Biochemist: How does a small protein grip a surface where greasy side chains lie among charged ones and exposed strand backbone? That is the problem posed by this YceI-like lipid/polyisoprenoid-binding protein from Sphingomonas.

The target: MRGTLLVICGLAIVAINGTAQAQAKDFRCRAGAGRSEAVTLGKVAARGRIAGDISVSSMSMHVKYATFGGANFAAADGSWTARLDVIGSARSQRNLLLARLRVLRSGKEQTYSLGDLGIGVTVPFSLTVADGKVTATLGKKTAEADIPVAPSTAKIACSTGEVTFADVELTQ

The starting 66-residue minibinder: MEYKTRTVEVDGKEYTLKYPAELSDDGVDALFLFALYEDPSKPYYSDFFTVKISEDGEVLIYPKNQ

The two are predicted to dock like this:
């Protein structure tokens, strides 16, 4: 008499490794003059870090609008926004953008210089909210500002040009 | 021509910007910051606007004459 072996497969449905990231791990951002394109990376409760590489491949010529690209956290309650960006205008300077941390809080606007970025140059960036502070890094330059601790939304965006984001991650 | 004003603190110093209302705020920021951080080793050019920054932090942006 033969024994019957019943193997219920478990399911090894095969160990599926990983969930593909559907977020902007790489994002070639292209926006027309005065328009913005953005990717929402997610929400953080109190602490978060956006990090990746950024470059600007072109600036649109326009009299009214600037090219910008960068990352931001915006507080869920609307009390503050912190933006790390590069900003420029082909009508003012064709080869260079200025880098900054910009904080808008309770009607007060603060800007901290982070140097500059040449067209076509790729640099690492990060924007971190933690412990009542926002810290921005572009290449070797760092700036920091105070913000209230709050839940916030992380985005990357561009306007009025072409901006490439590479290897972008949001971590908590 | 209609003008707007905006106050901004840059690296700890307060500036009052006065500029044509037709410019976007980011467009104004680019004009202002290039003028503020002007570096003689990096070419700067504006086709359409002049930026004047006073020592007391008043900033006026206005169109160039053709």
């Amino acid at each position: 008499m033969r024994g019957t072996l019943l193997v219920i497969c478990g399911l090894a449905i095969v160990a599926i490794n990983g969930t593909a990231q559907a977020q902007a791990k790489d994002f070639r951002c292209r926006a027309g003059a005065g328009r913005s394109e953005a990717v929402t990376l997610g929400k953080v409760a109190a602490r978060g870090r956006i990090a990746g590489d950024i470059s600007v491949s072109s600036m649109s010529m326009h009299v009214k609008y600037a090219t910008f690209g960068g990352a931001n956290f915006a507080a869920a309650d609307g009390s503050w926004t912190a933006r790390l960006d590069v900003i420029g205008s082909a009508r003012s300077q064709r080869n260079l953008l200025l880098a900054r941390l910009r904080v808008l809080r309770s009607g007060k606007e603060q800007t901290y210089s982070l140097g500059d970025l040449g067209i076509g140059v790729t640099v690492p960036f990060s924007l971190t909210v933690a412990d009542g502070k926002v810290t921005a890094t572009l290449g070797k330059k760092t700036a920091e500002a105070d913000i209230p601790v709050a839940p916030s939304t992380a985005k990357i965006a561009c306007s009025t040009g072409e901006v490439t984001f590479a290897d972008v991650e949001l971590t908590q | 021509m209609e003008y707007k004003t905006r106050t901004v603190e840059v690296d700890g110093k307060e500036y009052t910007l006065k500029y044509p209302a037709e410019l976007s705020d980011d467009g104004v920021d680019a004009l202002f910051l290039f003028a503020l951080y002007e570096d003689p080793s990096k070419p700067y050019y504006s086709d359409f606007f002049t930026v004047k920054i006073s020592e007391d932090g008043e900033v006026l942006i206005y169109p160039k004459n053709q």

Structural biologist: Nothing here has been made or tested; structures and binding effects alike are computed.

Biochemist: Should V10Y, in the binder's first strand, be avoided?

Structural biologist: No, it boosts predicted binding. Valine rests on target T111, while tyrosine also reaches S113, and binder D11 gains a hydrogen bond there. Broader coverage of that strand may help. This variant becomes the current lead.

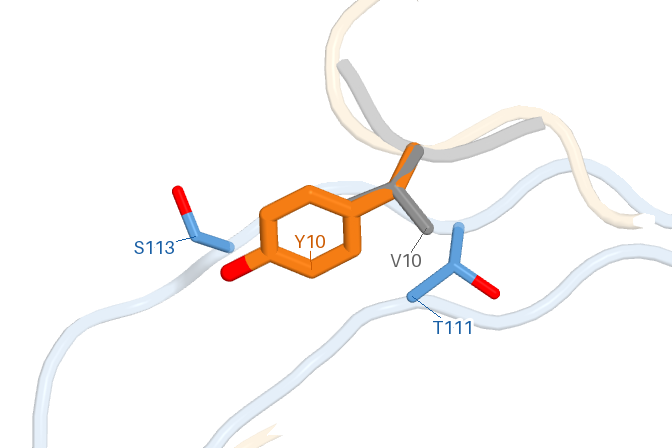
V10Y beside target T111 and S113, with the old side chain gray, the new one orange and target residues blue. In every panel, a dashed line is a polar contact in that particular model; the text follows the consensus of the predictions, so the two can differ.

Biochemist: Would D26W, in the binder's first helix, make a stronger or weaker candidate?

Structural biologist: Far weaker, the model suggests. Aspartate forms salt bridges with target R83 and R100 and touches I87. Tryptophan trades these for contact with target F68, and the pose shifts. The arginines probably need an acidic partner.

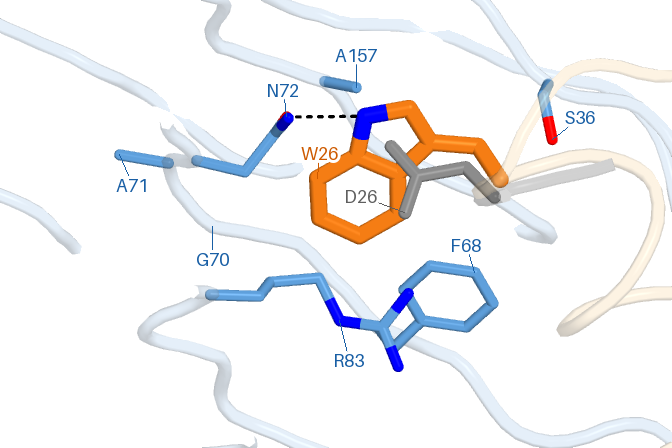
D26W with the old binder laid onto the new pose, near target F68 and R83.

Biochemist: Should the E9D variant bind worse than the current lead?

Structural biologist: No, it is predicted to bind about the same. Either acid lies against target Q110 and hydrogen-bonds backbone to backbone with E109 and T111, which presumably makes side-chain length secondary. We keep glutamate.

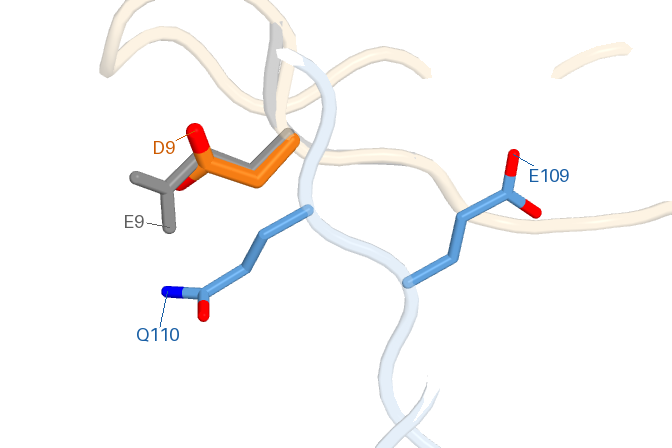
E9D beside target E109 and Q110.

Biochemist: Should we avoid L33R in the helix?

Structural biologist: Yes, predicted binding drops sharply. Leucine only grazes target I87, L98 and R100, and with arginine the model finds no reliable placement for the binder. A positive charge is probably unwelcome beside hydrophobic residues and another arginine.

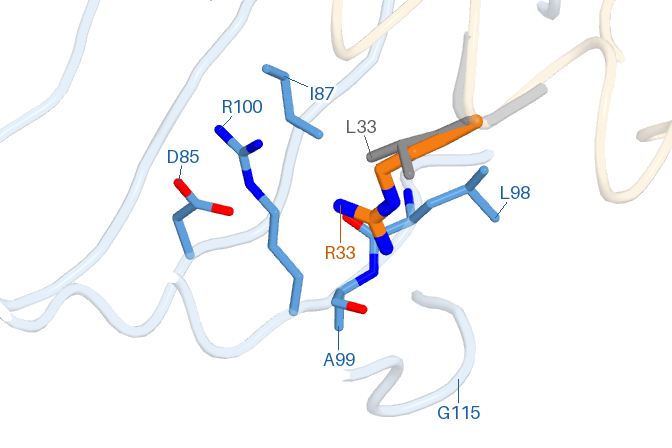
L33R laid onto the earlier design's pose, near target I87, L98 and R100.

Biochemist: Is the loop mutation D47Q stronger or weaker?

Structural biologist: Neither; it is modelled as equivalent. Glutamine still touches target R91 but loses the salt bridge and backbone hydrogen bond to it. A new bridge from binder E38 to target R94 may compensate. Aspartate stays.

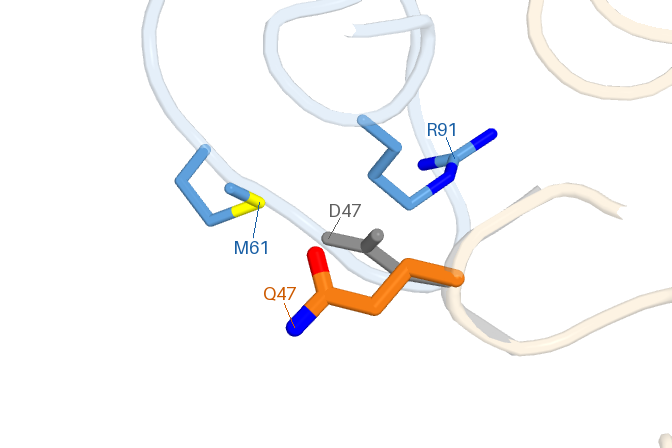
D47Q beside target M61 and R91.

Biochemist: Should L33M bind worse than the current lead?

Structural biologist: No, it is expected to bind better. Methionine settles against target I87, L98 and R100, which leucine hardly reaches. Its flexible, unbranched chain plausibly fills the gap without bringing a charge. The current lead now carries V10Y and L33M.

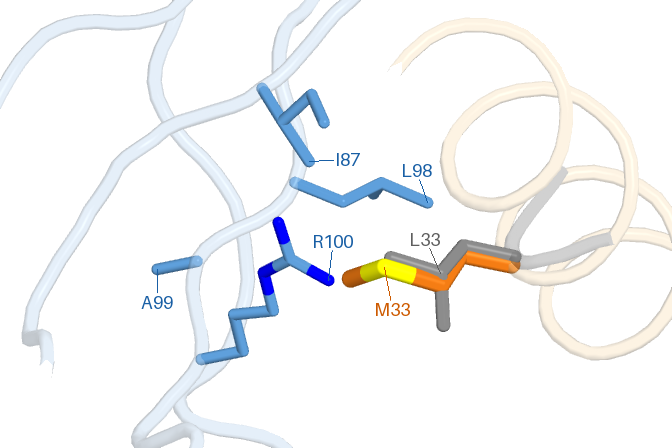
L33M beside target I87, L98 and R100.

Biochemist: Is V8A, in the first strand, one to avoid?

Structural biologist: Yes, computed binding falls steeply. Alanine still touches target E109, as valine does, but binder Y10 and D11 lose side-chain contacts with target S113. Valine favors strand conformations, so it may hold this segment in position.

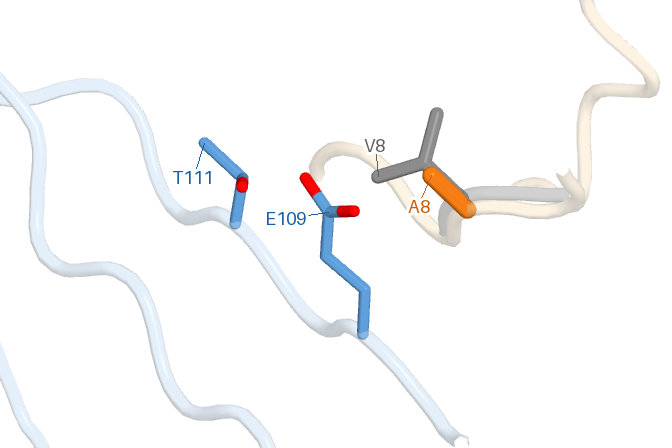
V8A beside target E109 and T111.

Biochemist: Would F48T, in the loop, be stronger or weaker?

Structural biologist: Neither, according to the prediction. Threonine meets target V63 and R91 just as phenylalanine does, so the ring appears dispensable. The current lead is unchanged.

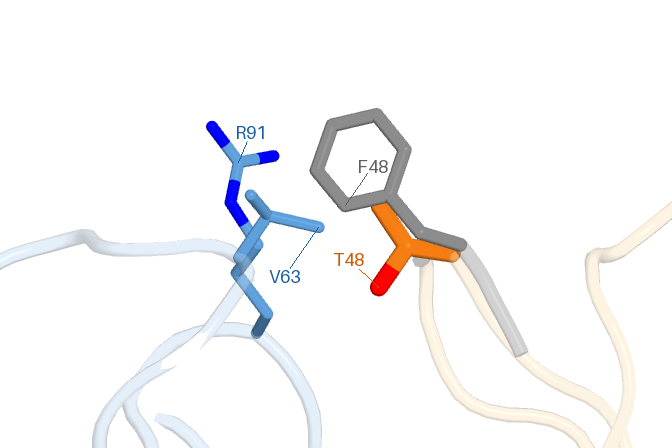
F48T beside target V63 and R91.

Biochemist: Should F49W, in the binder's third strand, bind worse?

Structural biologist: No, predicted binding is similar. Tryptophan retains phenylalanine's contact with target V63 and adds a hydrogen bond to its backbone, perhaps merely replacing one made by water. We keep phenylalanine.

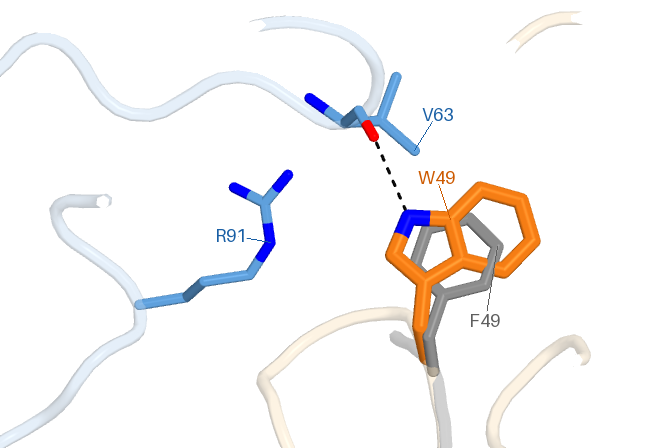
F49W beside target V63 and R91.

Biochemist: Should Y10H be avoided?

Structural biologist: Yes, modelled binding drops. Histidine hydrogen-bonds to target T111 and S113 where tyrosine lies against them, and binder D29 loses its salt bridge to target R102. Extra hydrogen bonds need not mean a better design.

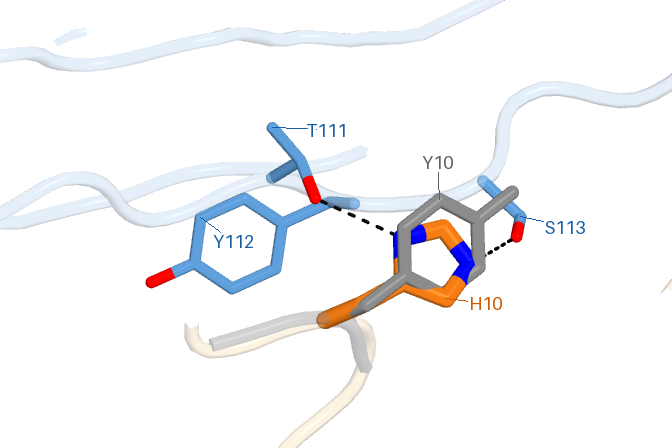
Y10H beside target T111, Y112 and S113.

Biochemist: And is Y10N a stronger or weaker candidate?

Structural biologist: Neither; it is predicted to match the current lead. Asparagine replaces tyrosine's packing with a hydrogen bond to target T111. Binder E9 gains one to target Q110, while the binder's D26 and D29 lose bridges to target R100 and R102, respectively. So a ring isn't essential, and the contacts don't explain why histidine fares worse. Tyrosine stays.

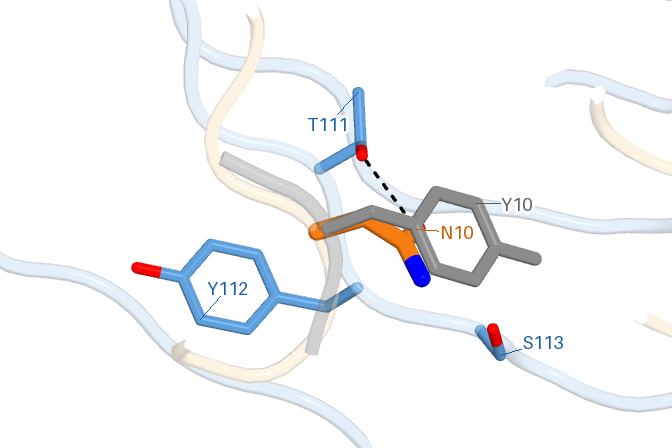
Y10N beside target T111, Y112 and S113.

Biochemist: Should T7V, in the first strand, bind worse?

Structural biologist: No, the model rates it about equal. Both similarly shaped residues only skim target E109, so the hydroxyl probably contributes little. We leave threonine.

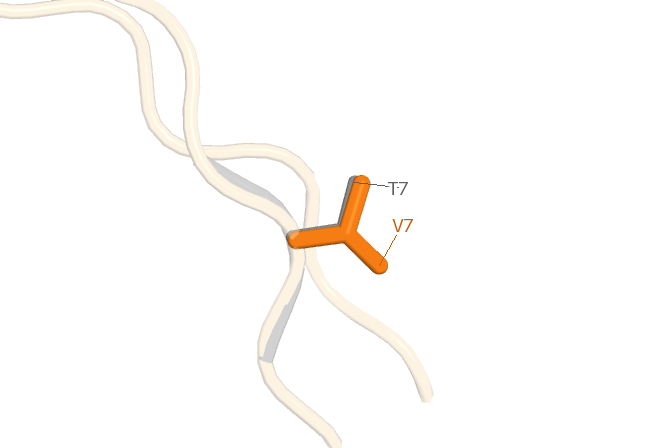
T7V, with no target residue close enough to be drawn.

Biochemist: Should we avoid F49Y?

Structural biologist: Not necessarily; its predicted effect is neutral. Tyrosine leans on target V63 like phenylalanine, and its hydroxyl finds no target partner. It isn't carried forward.

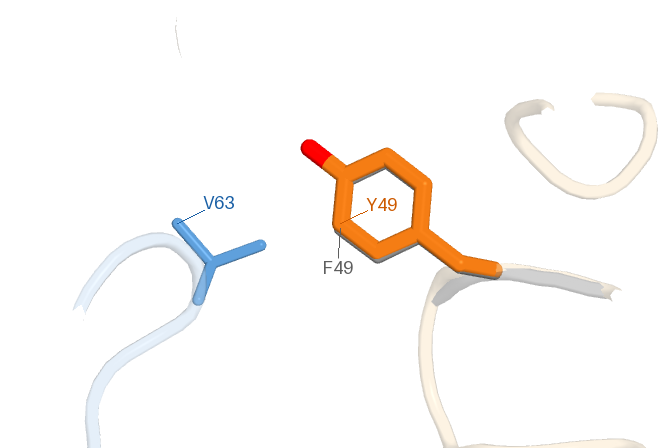
F49Y beside target V63.

Biochemist: Would G27F, in the helix, be stronger or weaker?

Structural biologist: Neither; computed binding is comparable. Glycine scarcely meets target K64, Y65 and A66, whereas phenylalanine contacts these plus V63, S89 and R91. However, binder F49 leaves target V63 and binder D29 loses target R102, possibly cancelling the gain. Glycine remains.

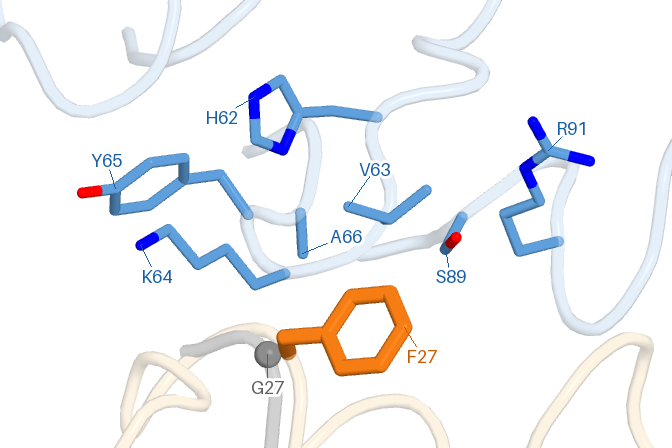
G27F beside target V63, K64, Y65, A66, S89 and R91.

Biochemist: Should F49H bind worse than the current lead?

Structural biologist: No, it is expected to be about the same, although histidine only brushes target V63. With tryptophan and tyrosine also neutral, phenylalanine's contact seems to count for little. The current lead stands.

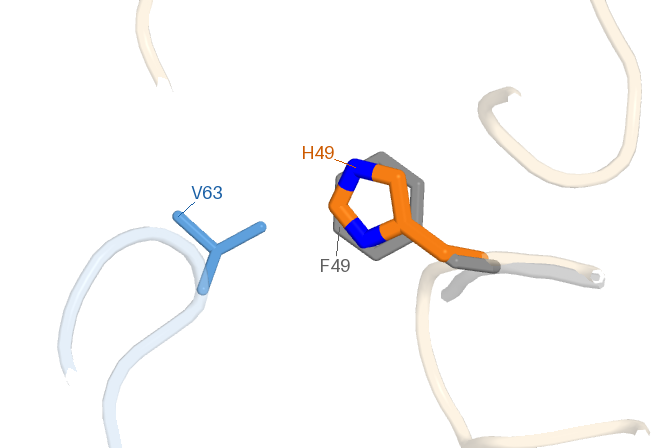
F49H beside target V63.

Biochemist: Should the loop mutation L23W be avoided?

Structural biologist: Yes, predicted binding suffers badly. Tryptophan touches target K64 as leucine does, but contacts fade elsewhere: binder D11 packing with target S113, binder D29 with target R102, and binder Y37 with target L96. The bulk may disturb how the binder sits, though the local contact doesn't explain the loss.

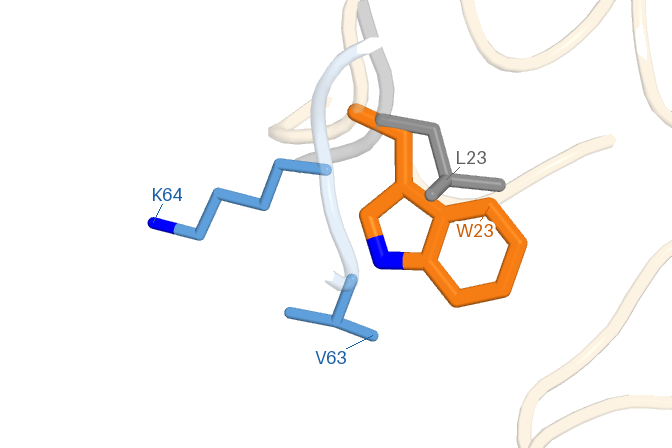
L23W beside target V63 and K64.

Biochemist: Is R6F, in the first strand, stronger or weaker?

Structural biologist: Much weaker, in the prediction. Arginine forms a salt bridge with target E109, while phenylalanine makes no lasting target contact. That bridge apparently outweighs any repulsion from nearby target R102.

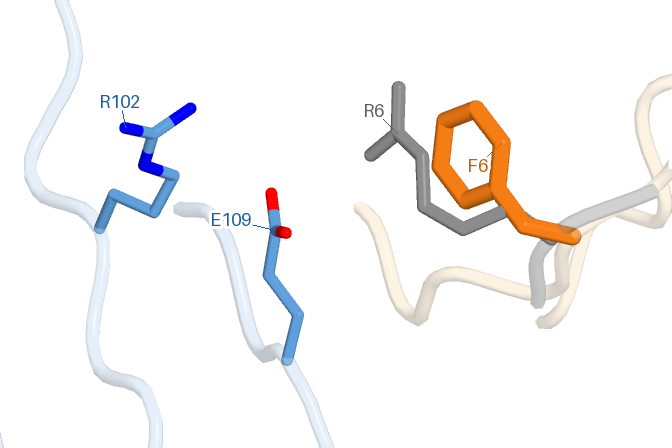
R6F beside target R102 and E109.

Biochemist: Which design is best overall?

Structural biologist: The one carrying V10Y and L33M. It is predicted to bind far better than the start, with a confidently modelled interface.

Its sequence: MEYKTRTVEYDGKEYTLKYPAELSDDGVDALFMFALYEDPSKPYYSDFFTVKISEDGEVLIYPKNQ

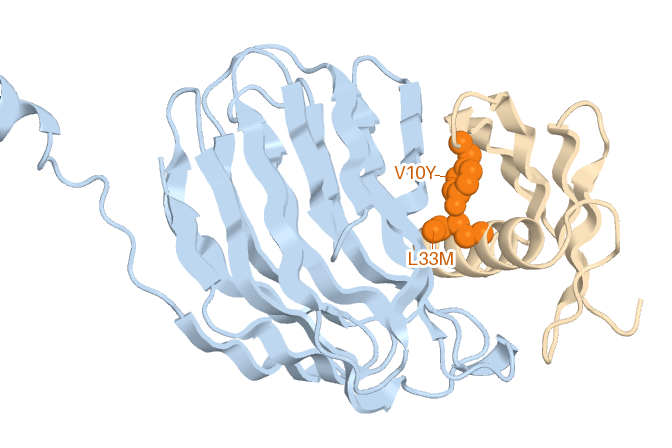
The final complex, with the target pale blue, the binder pale orange and side chains that differ from the start as orange spheres.

Biochemist: So what does this target want from a binder?

Structural biologist: The predictions favor a binder strand pairing through its backbone with target E109 and T111. Along that strand, they favor arginine at 6 opposite target E109, valine at 8, and tyrosine at 10 over target T111 and S113, though asparagine does as well.

In the binder's helix, they favor an acid at 26 facing target R83 and R100, and a flexible hydrophobic chain at 33 against target I87, L98 and R100. Binder D29, F34 and Y37 extend that face in the model, but none is varied here.

Binder positions 7, 9, 27 and 47 to 49 tolerate the mutations tried without predicted gain. The predictions argue against removing the charges at binder 6 or 26, shrinking 8, and placing histidine at 10, tryptophan at 23 or a positive charge at 33.